A binder for this site on a lamiid sesquiterpene synthase had to cover exposed aromatic and aliphatic side chains, spread over helices and loops, without stranding the polar groups between them. The starting point was a 94-residue minibinder that laid two helices across that surface. All structures and binding effects described here were computed, not measured at the bench.

Target sequence: MLDRLLILEVASIESEWLRVTLHKWLDDEYCPEDTNIEISKVAANSYYKSLVEGETDIGDILLKMASELESISYQDSFHGAFSSANAAVNLIIQRIGQL

Starting binder: SKERKKEIKELKKKEVEAGDELMKLLEKGDGVDVLEAWEAFNELSDAFNEALHAFQKAAEKGEFSEEDEKEIDEAVRAFLDALRKFDEIIEKLR

The two are predicted to dock like this:
């Protein structure tokens, strides 16, 4: 019970970090688009679920995130589901390496 | 211009197709070392970002100077070189 609450708290913190960081990255390294807000929310939620489930394989995190990002319309965007998931995962790897 | 916007959209399509190939390798999970392919894809993605940035910078001005066109051409060329390298790596892993 206590270990589950800690897992949920950590997952919430890391998910929020990703949401903020990915949104800023997409705006800065690509261009500002309204779609960047939704991309970062979906990616962060996917990462949250992976952390809660105890997923440790970065490739599986990437594939699941890319799959969930397919729910967004990219018709008016220069982004894509896989490229956005890949950017998110690279940010996650960088964060882990800095800790 | 509309021609340049169409060109950038074509690069996006090629990047999407490359991402699909990398996803297929990741899904197989049969002991194939995909790290080289992943690193090549990251280089390809960076090159796309450079081409997009060059295009957007020129488009925001409302006109494409000779220097803007050169910058975009150089970025597109770099993308195509990165794509060639990625495709070579994918072929080695098949």
């Amino acid at each position: 019970m206590l270990d589950r609450l800690l897992i949920l708290e950590v997952a919430s913190i890391e998910s929020e970090w990703l949401r903020v960081t990915l949104h800023k990255w997409l705006d800065d390294e690509y261009c500002p688009e309204d779609t960047n807000i939704e991309i970062s929310k979906v990616a962060a939620n996917s990462y949250y679920k992976s952390l809660v489930e105890g997923e440790t394989d970065i490739g599986d995190i990437l594939l699941k995130m890319a799959s969930e990002l397919e729910s967004i319309s990219y018709q008016d965007s220069f982004h894509g589901a896989f490229s956005s998931a890949n950017a998110a995962v690279n940010l996650i790897i960088q964060r882990i390496g800095q800790l | 211009s509309k021609e340049r916007k169409k060109e950038i959209k074509e690069l996006k399509k090629k990047e999407v197709e490359a991402g699909d190939e990398l996803m297929k390798l990741l899904e197989k999970g049969d002991g194939v070392d995909v790290l080289e392919a992943w690193e090549a894809f990251n280089e390809l993605s960076d090159a796309f970002n450079e081409a997009l940035h060059a295009f957007q910078k020129a488009a925001e001005k409302g006109e494409f100077s000779e220097e803007d066109e050169k910058e975009i051409d150089e970025a597109v060329r770099a993308f195509l070189d990165a794509l060639r390298k990625f495709d070579e790596i994918i072929e080695k892993l098949r």

Each mutant was made from, and compared with, the best design so far, called the reference.

The first mutation was F41→Y, in binder helix 2, and the predicted verdict was stabilizing for binding. Tyrosine lay against target F82 and N86 just as phenylalanine had. Elsewhere, binder K12 traded hydrogen bonds to the backbone of target Y74, S77 and H79 for bonds to the F78 backbone and S83. The new hydroxyl had no evident partner, so the source of the gain was unclear. This mutant became the reference.

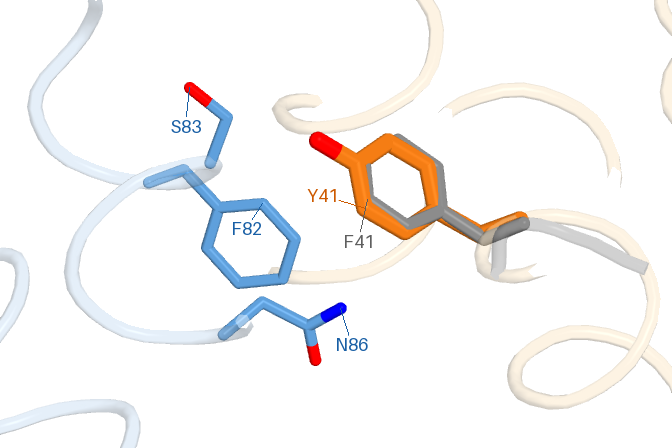
F41→Y beside target F82, S83 and N86, with the old side chain gray, the new one orange and target residues blue. Each close-up shows one of several predicted models, with close polar atoms joined by dashes; the description keeps to bonds found in a majority of the models.

N49→H with Q56→V, both in helix 2, was predicted to be unfavorable for binding. Histidine left target Y30 for W25, while the short valine only grazed Y30 and C31, where glutamine had rested on C31. Looser coverage of this patch may have been the cost, though neither mutation could be blamed alone.

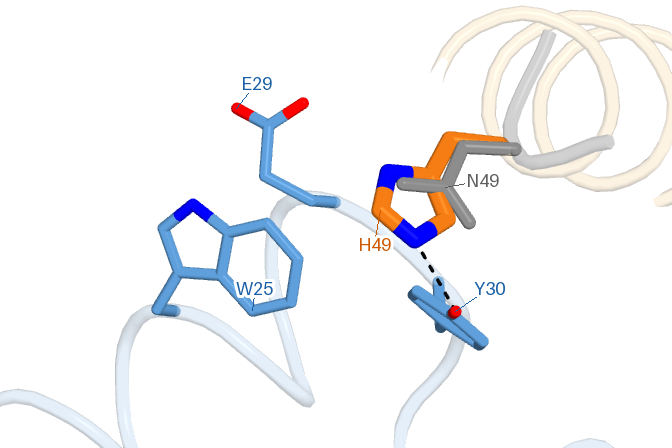
N49→H with target W25, E29 and Y30.

With L26→I, in helix 1, modelled binding held steady. The isomer kept target L63 and exchanged L62 for G59, apparently an even trade of nonpolar contact. Leucine stayed.

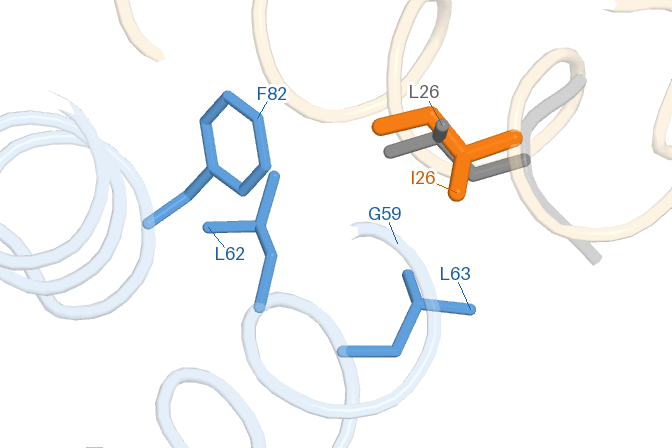
L26→I with target G59, L62, L63 and F82.

For E15→K, in helix 1, the computed result was a loss relative to the reference. Glutamate had only brushed target Y30 and S83, whereas lysine hydrogen-bonded to Y30. Nearby, binder K12 shifted its bonds from target F78 and S83 to the S77 and H79 backbone. A second positive charge may have disturbed its neighbor.

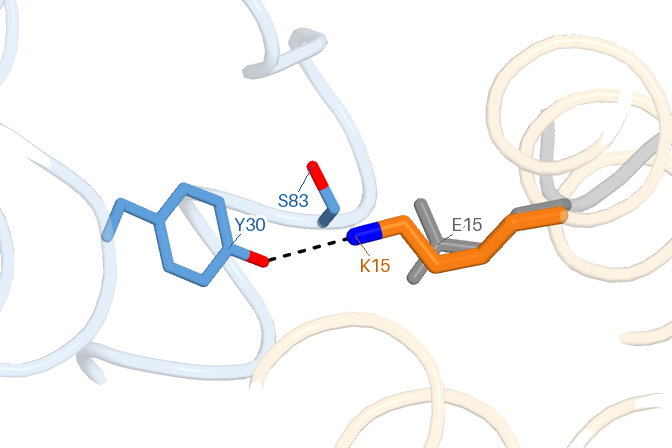
E15→K with target Y30 and S83.

Following K9→Y in helix 1 and W38→H in helix 2, the complex showed severely impaired predicted binding. The lysine had leaned on target F78, and the tryptophan had covered I58, L62 and V89 while hydrogen-bonding to N86. The mutant could not be placed reliably, leaving no new contacts to interpret.

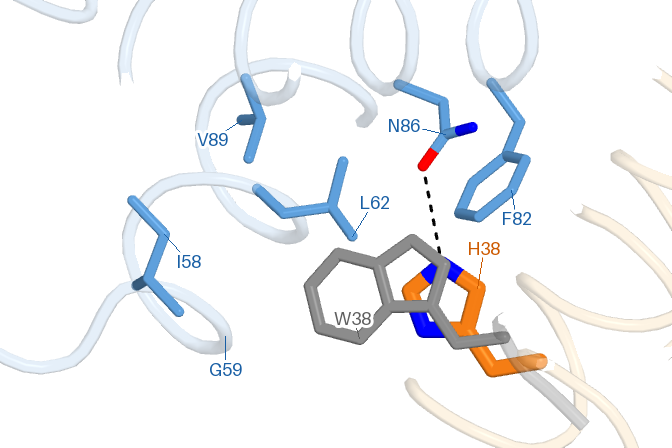
W38→H with target I58, L62, F82, N86 and V89.

For W38→H alone, the computed verdict was strongly destabilizing. Histidine preserved the hydrogen bond to target N86 but lost the packing against I58, L62 and V89. The indole's value therefore seemed to lie in its broad nonpolar face.

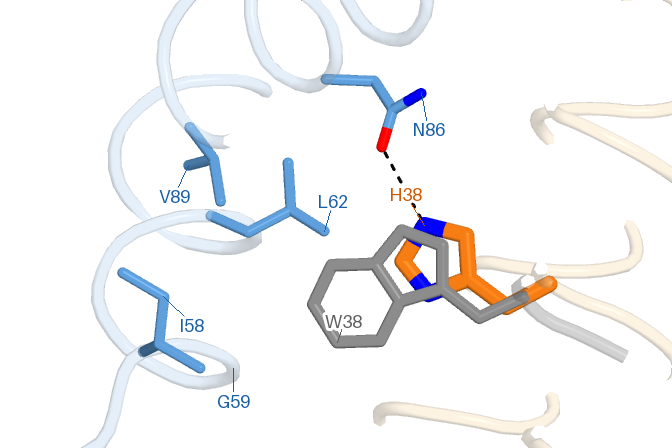
W38→H with target I58, G59, L62, N86 and V89.

K12→L with L26→A, both in helix 1, was predicted to be highly unfavorable. Leucine at 12 still touched target F78 but gave up H79 and the hydrogen bonds to F78 and S83. Alanine at 26 lost target L62 and scarcely reached L63, and binder W38 slipped from target I58 and L62 toward I93. Either the polar or the nonpolar losses could have dominated.

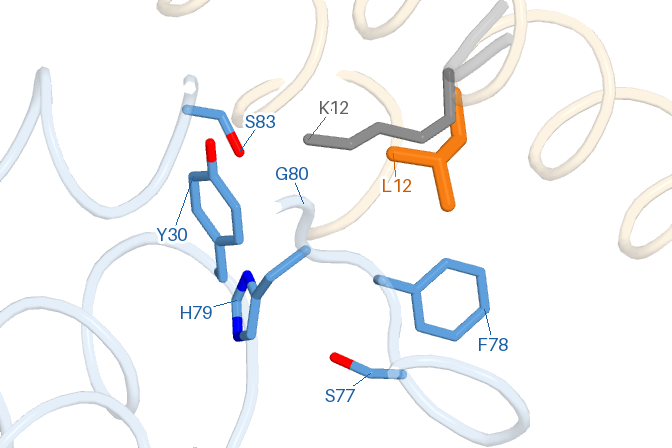
K12→L with target S77, F78, H79 and S83.

With K9→S and E27→L, in helix 1, modelled binding weakened sharply. Serine made no lasting contact where lysine had lain against target F78, while leucine met target L63 as glutamate had. The lost F78 contact was the visible suspect, but removing the charge at 27 may also have mattered.

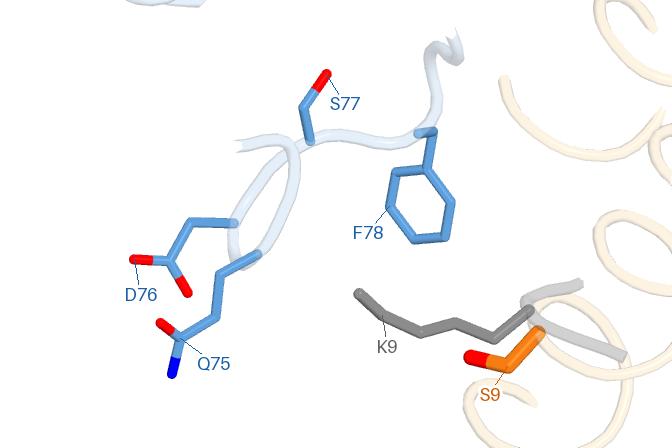
K9→S with target Q75, D76, S77 and F78.

For M23→R, in helix 1, the predicted result was a gain over the reference. Methionine had touched target L63 and F82. Arginine kept F82 and formed a salt bridge with E70, its hydrocarbon stem and charged tip suiting a nonpolar patch with an acidic rim. That probably outweighed losing L63 and the contact of binder W38 with target V89. The mutation was carried forward.

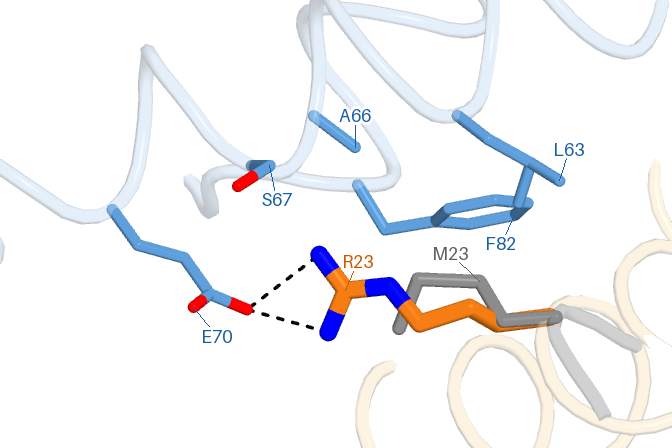
M23→R with target L63, E70 and F82.

Following H53→R, in helix 2, the complex showed essentially unchanged computed binding. Both residues lay against target E29, but arginine replaced hydrogen bonds to the D28, E29 and Y30 backbone with a salt bridge to E29. The exchange seemed to cancel out, and histidine stayed.

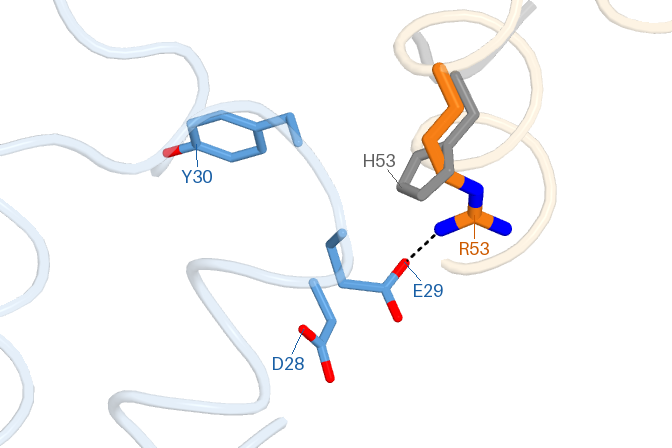
H53→R with target D28, E29 and Y30.

On I8→V, in helix 1, the predicted verdict was neutral. Valine still reached target F78, suggesting that isoleucine's extra carbon added little. The reference was unchanged.

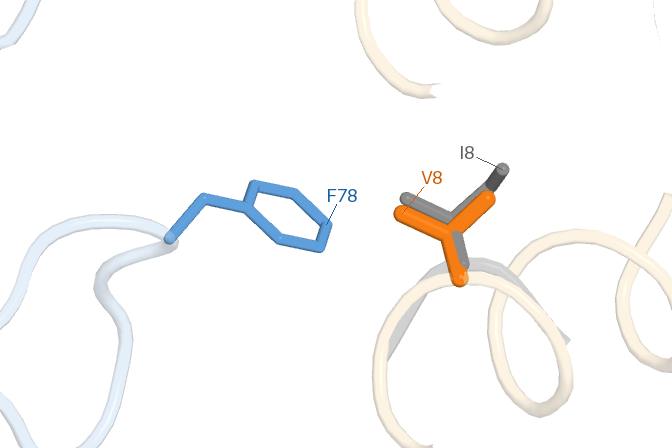
I8→V with target F78.

Y41→K was predicted to be very unfavorable for binding. The tyrosine ring had rested on target F82 and N86, and the lysine mutant gave no trustworthy arrangement of the complex. A flexible, charged chain was presumably a poor substitute for an aromatic surface there.

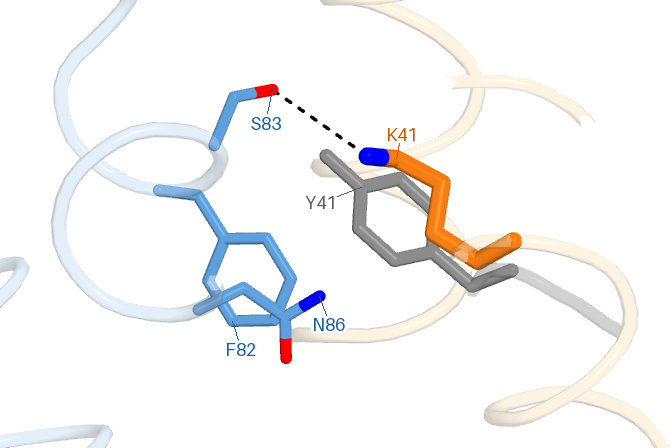
Y41→K with target F82, S83 and N86.

With K5→Y in helix 1 and N49→I in helix 2, modelled binding improved. Lysine had had no stable partner, whereas tyrosine settled against target F78. Isoleucine kept asparagine's contact with target Y30 and added W25, although binder Q56 let go of target C31. Both mutations plausibly helped by covering aromatic surface, but their shares were not separable. Both entered the reference.

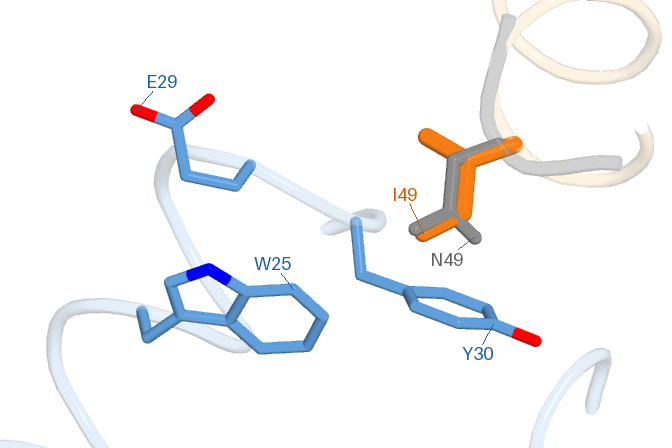
N49→I with target W25, E29 and Y30.

For G19→L with R23→Y, in helix 1, the computed result was a large loss. Leucine pressed on target F82 and S83, where glycine had hardly met F82. Tyrosine contacted target L63, A66 and F82 but forfeited the E70 salt bridge. Binder I8, K9 and K12 also lost contacts with target S77 and F78, as though added bulk had displaced the helix.

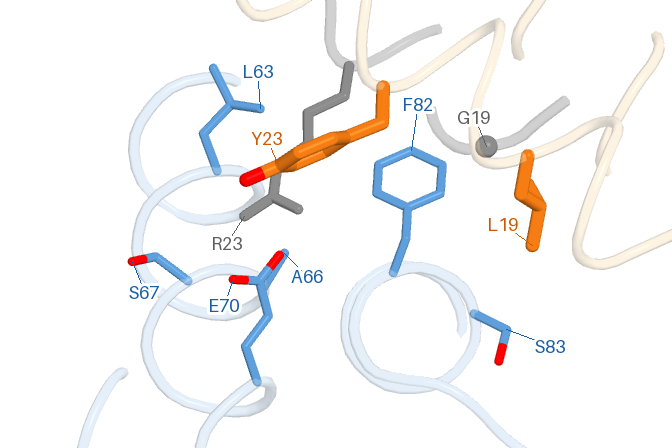
R23→Y and G19→L with target L63, A66, E70, F82 and S83.

Following L26→M and W38→F, the complex showed impaired predicted binding. Methionine kept target L62, L63 and F82 and added G59. Phenylalanine touched target L62 and F82 but lost I58, V89 and the hydrogen bond to N86, for which it has no donor. The smaller ring was the likelier cause.

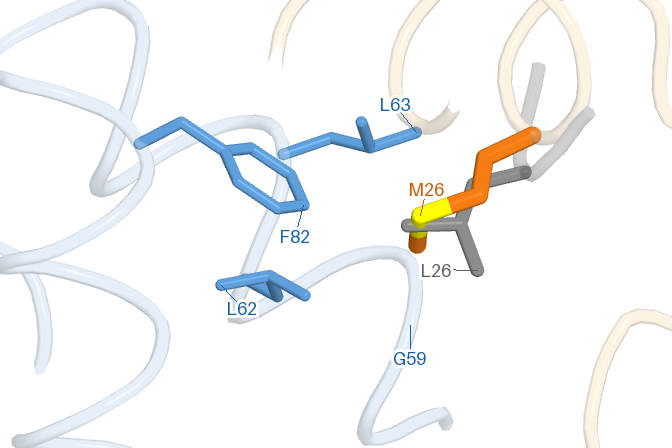
L26→M with target G59, L62, L63 and F82.

For G19→Y alone, the modelled verdict was strongly destabilizing. Tyrosine made fuller contact with target F82 than glycine had, so the contacts did not explain the loss. Possibly helix 1 approached the target too closely here to accept a large side chain without strain.

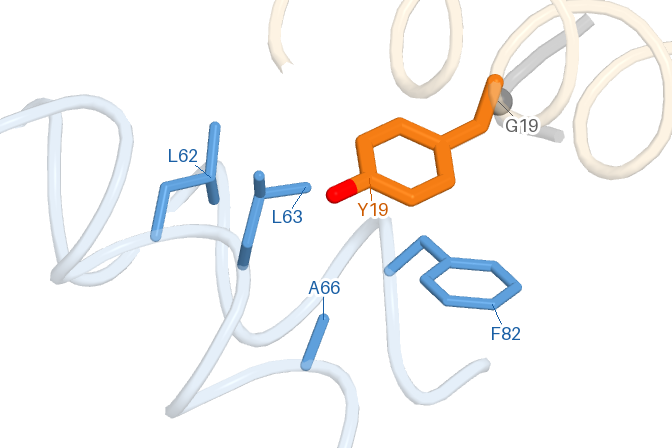
G19→Y with target L62, L63, A66 and F82.

E15→M was predicted to be neutral for binding. Glutamate's glancing contacts with target Y30 and S83 disappeared, and methionine found no regular partner. Binder K12 again moved its hydrogen bonds away from target F78 and S83, this time to the Y74, S77 and H79 backbone, which suggested that such a shift alone did not explain the earlier losses. Glutamate stayed.

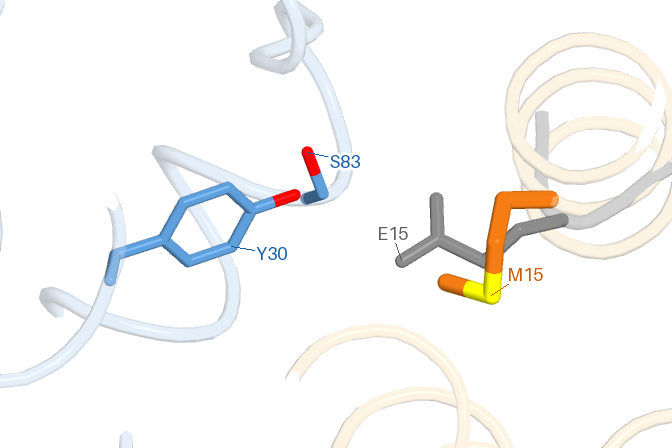
E15→M with target Y30 and S83.

With H53→R, now made in the reference carrying Y5 and I49, computed binding held steady. Arginine kept the hydrogen bond to the target E29 backbone and added packing and a salt bridge there, but lost the bond to the Y30 backbone. Again the trade seemed even, and it was not adopted.

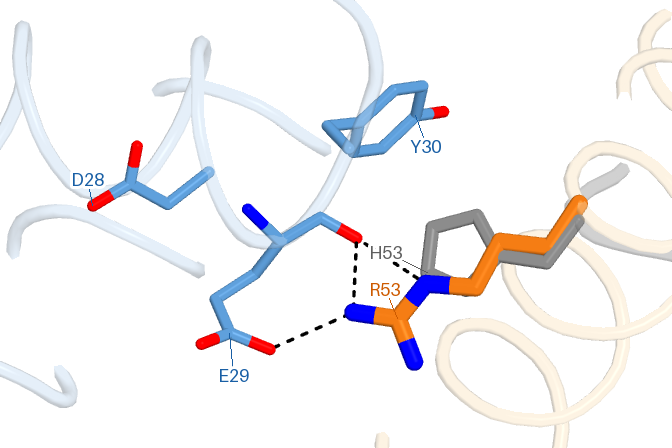
H53→R with target D28, E29 and Y30.

For R23→M with W38→F, the predicted result was a large loss relative to the reference. Methionine retained target L63 and F82 without the E70 salt bridge, and phenylalanine held only L62, abandoning I58, V89 and N86. Given the earlier mutants at these positions, both mutations probably contributed.

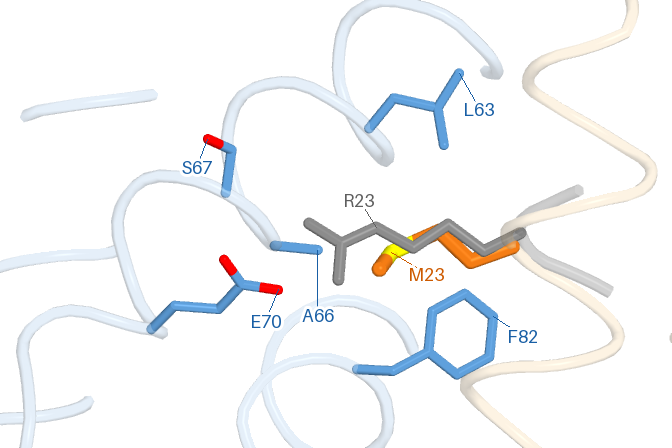
R23→M with target L63, E70 and F82.

The best design thus carried K5→Y, M23→R, F41→Y and N49→I. It was predicted to bind far better than the start, with a confidently modelled interface.

Final binder: SKERYKEIKELKKKEVEAGDELRKLLEKGDGVDVLEAWEAYNELSDAFIEALHAFQKAAEKGEFSEEDEKEIDEAVRAFLDALRKFDEIIEKLR

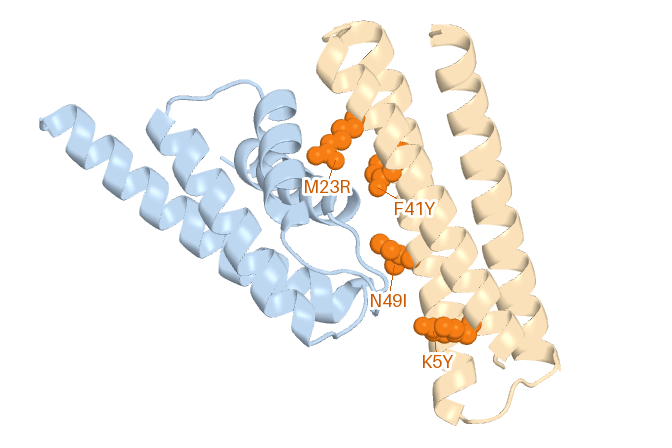
The whole final complex, with the target pale blue, the binder pale orange and side chains that differ from the start as orange spheres.

The predictions favored an aromatic core on binder helix 2: tryptophan at 38, spanning target I58, L62 and V89 while bonding to N86, and tyrosine at 41 against F82 and N86. On helix 1 they favored leucine or isoleucine at 26 over target L63, and arginine at 23 to reach from F82 to E70. Around target F78, they supported keeping lysines at 9 and 12 for both packing and backbone hydrogen bonds, with isoleucine or valine at 8. Tyrosine at 5 on target F78 and isoleucine at 49 on W25 and Y30 were favored as a pair. Binder N42, bonded to target N86 and N90, and the nonpolar binder residues L22, F48 and L52 also lined the interface but were never varied.

The predictions argued against a smaller ring at binder position 38, lysine at 41 or 15, and bulk in place of G19. An added contact was no guarantee of better predicted binding: the salt bridge from 53 came at the expense of backbone hydrogen bonds and brought no gain, whereas the one from 23 engaged a new part of the target while preserving the packing on F82.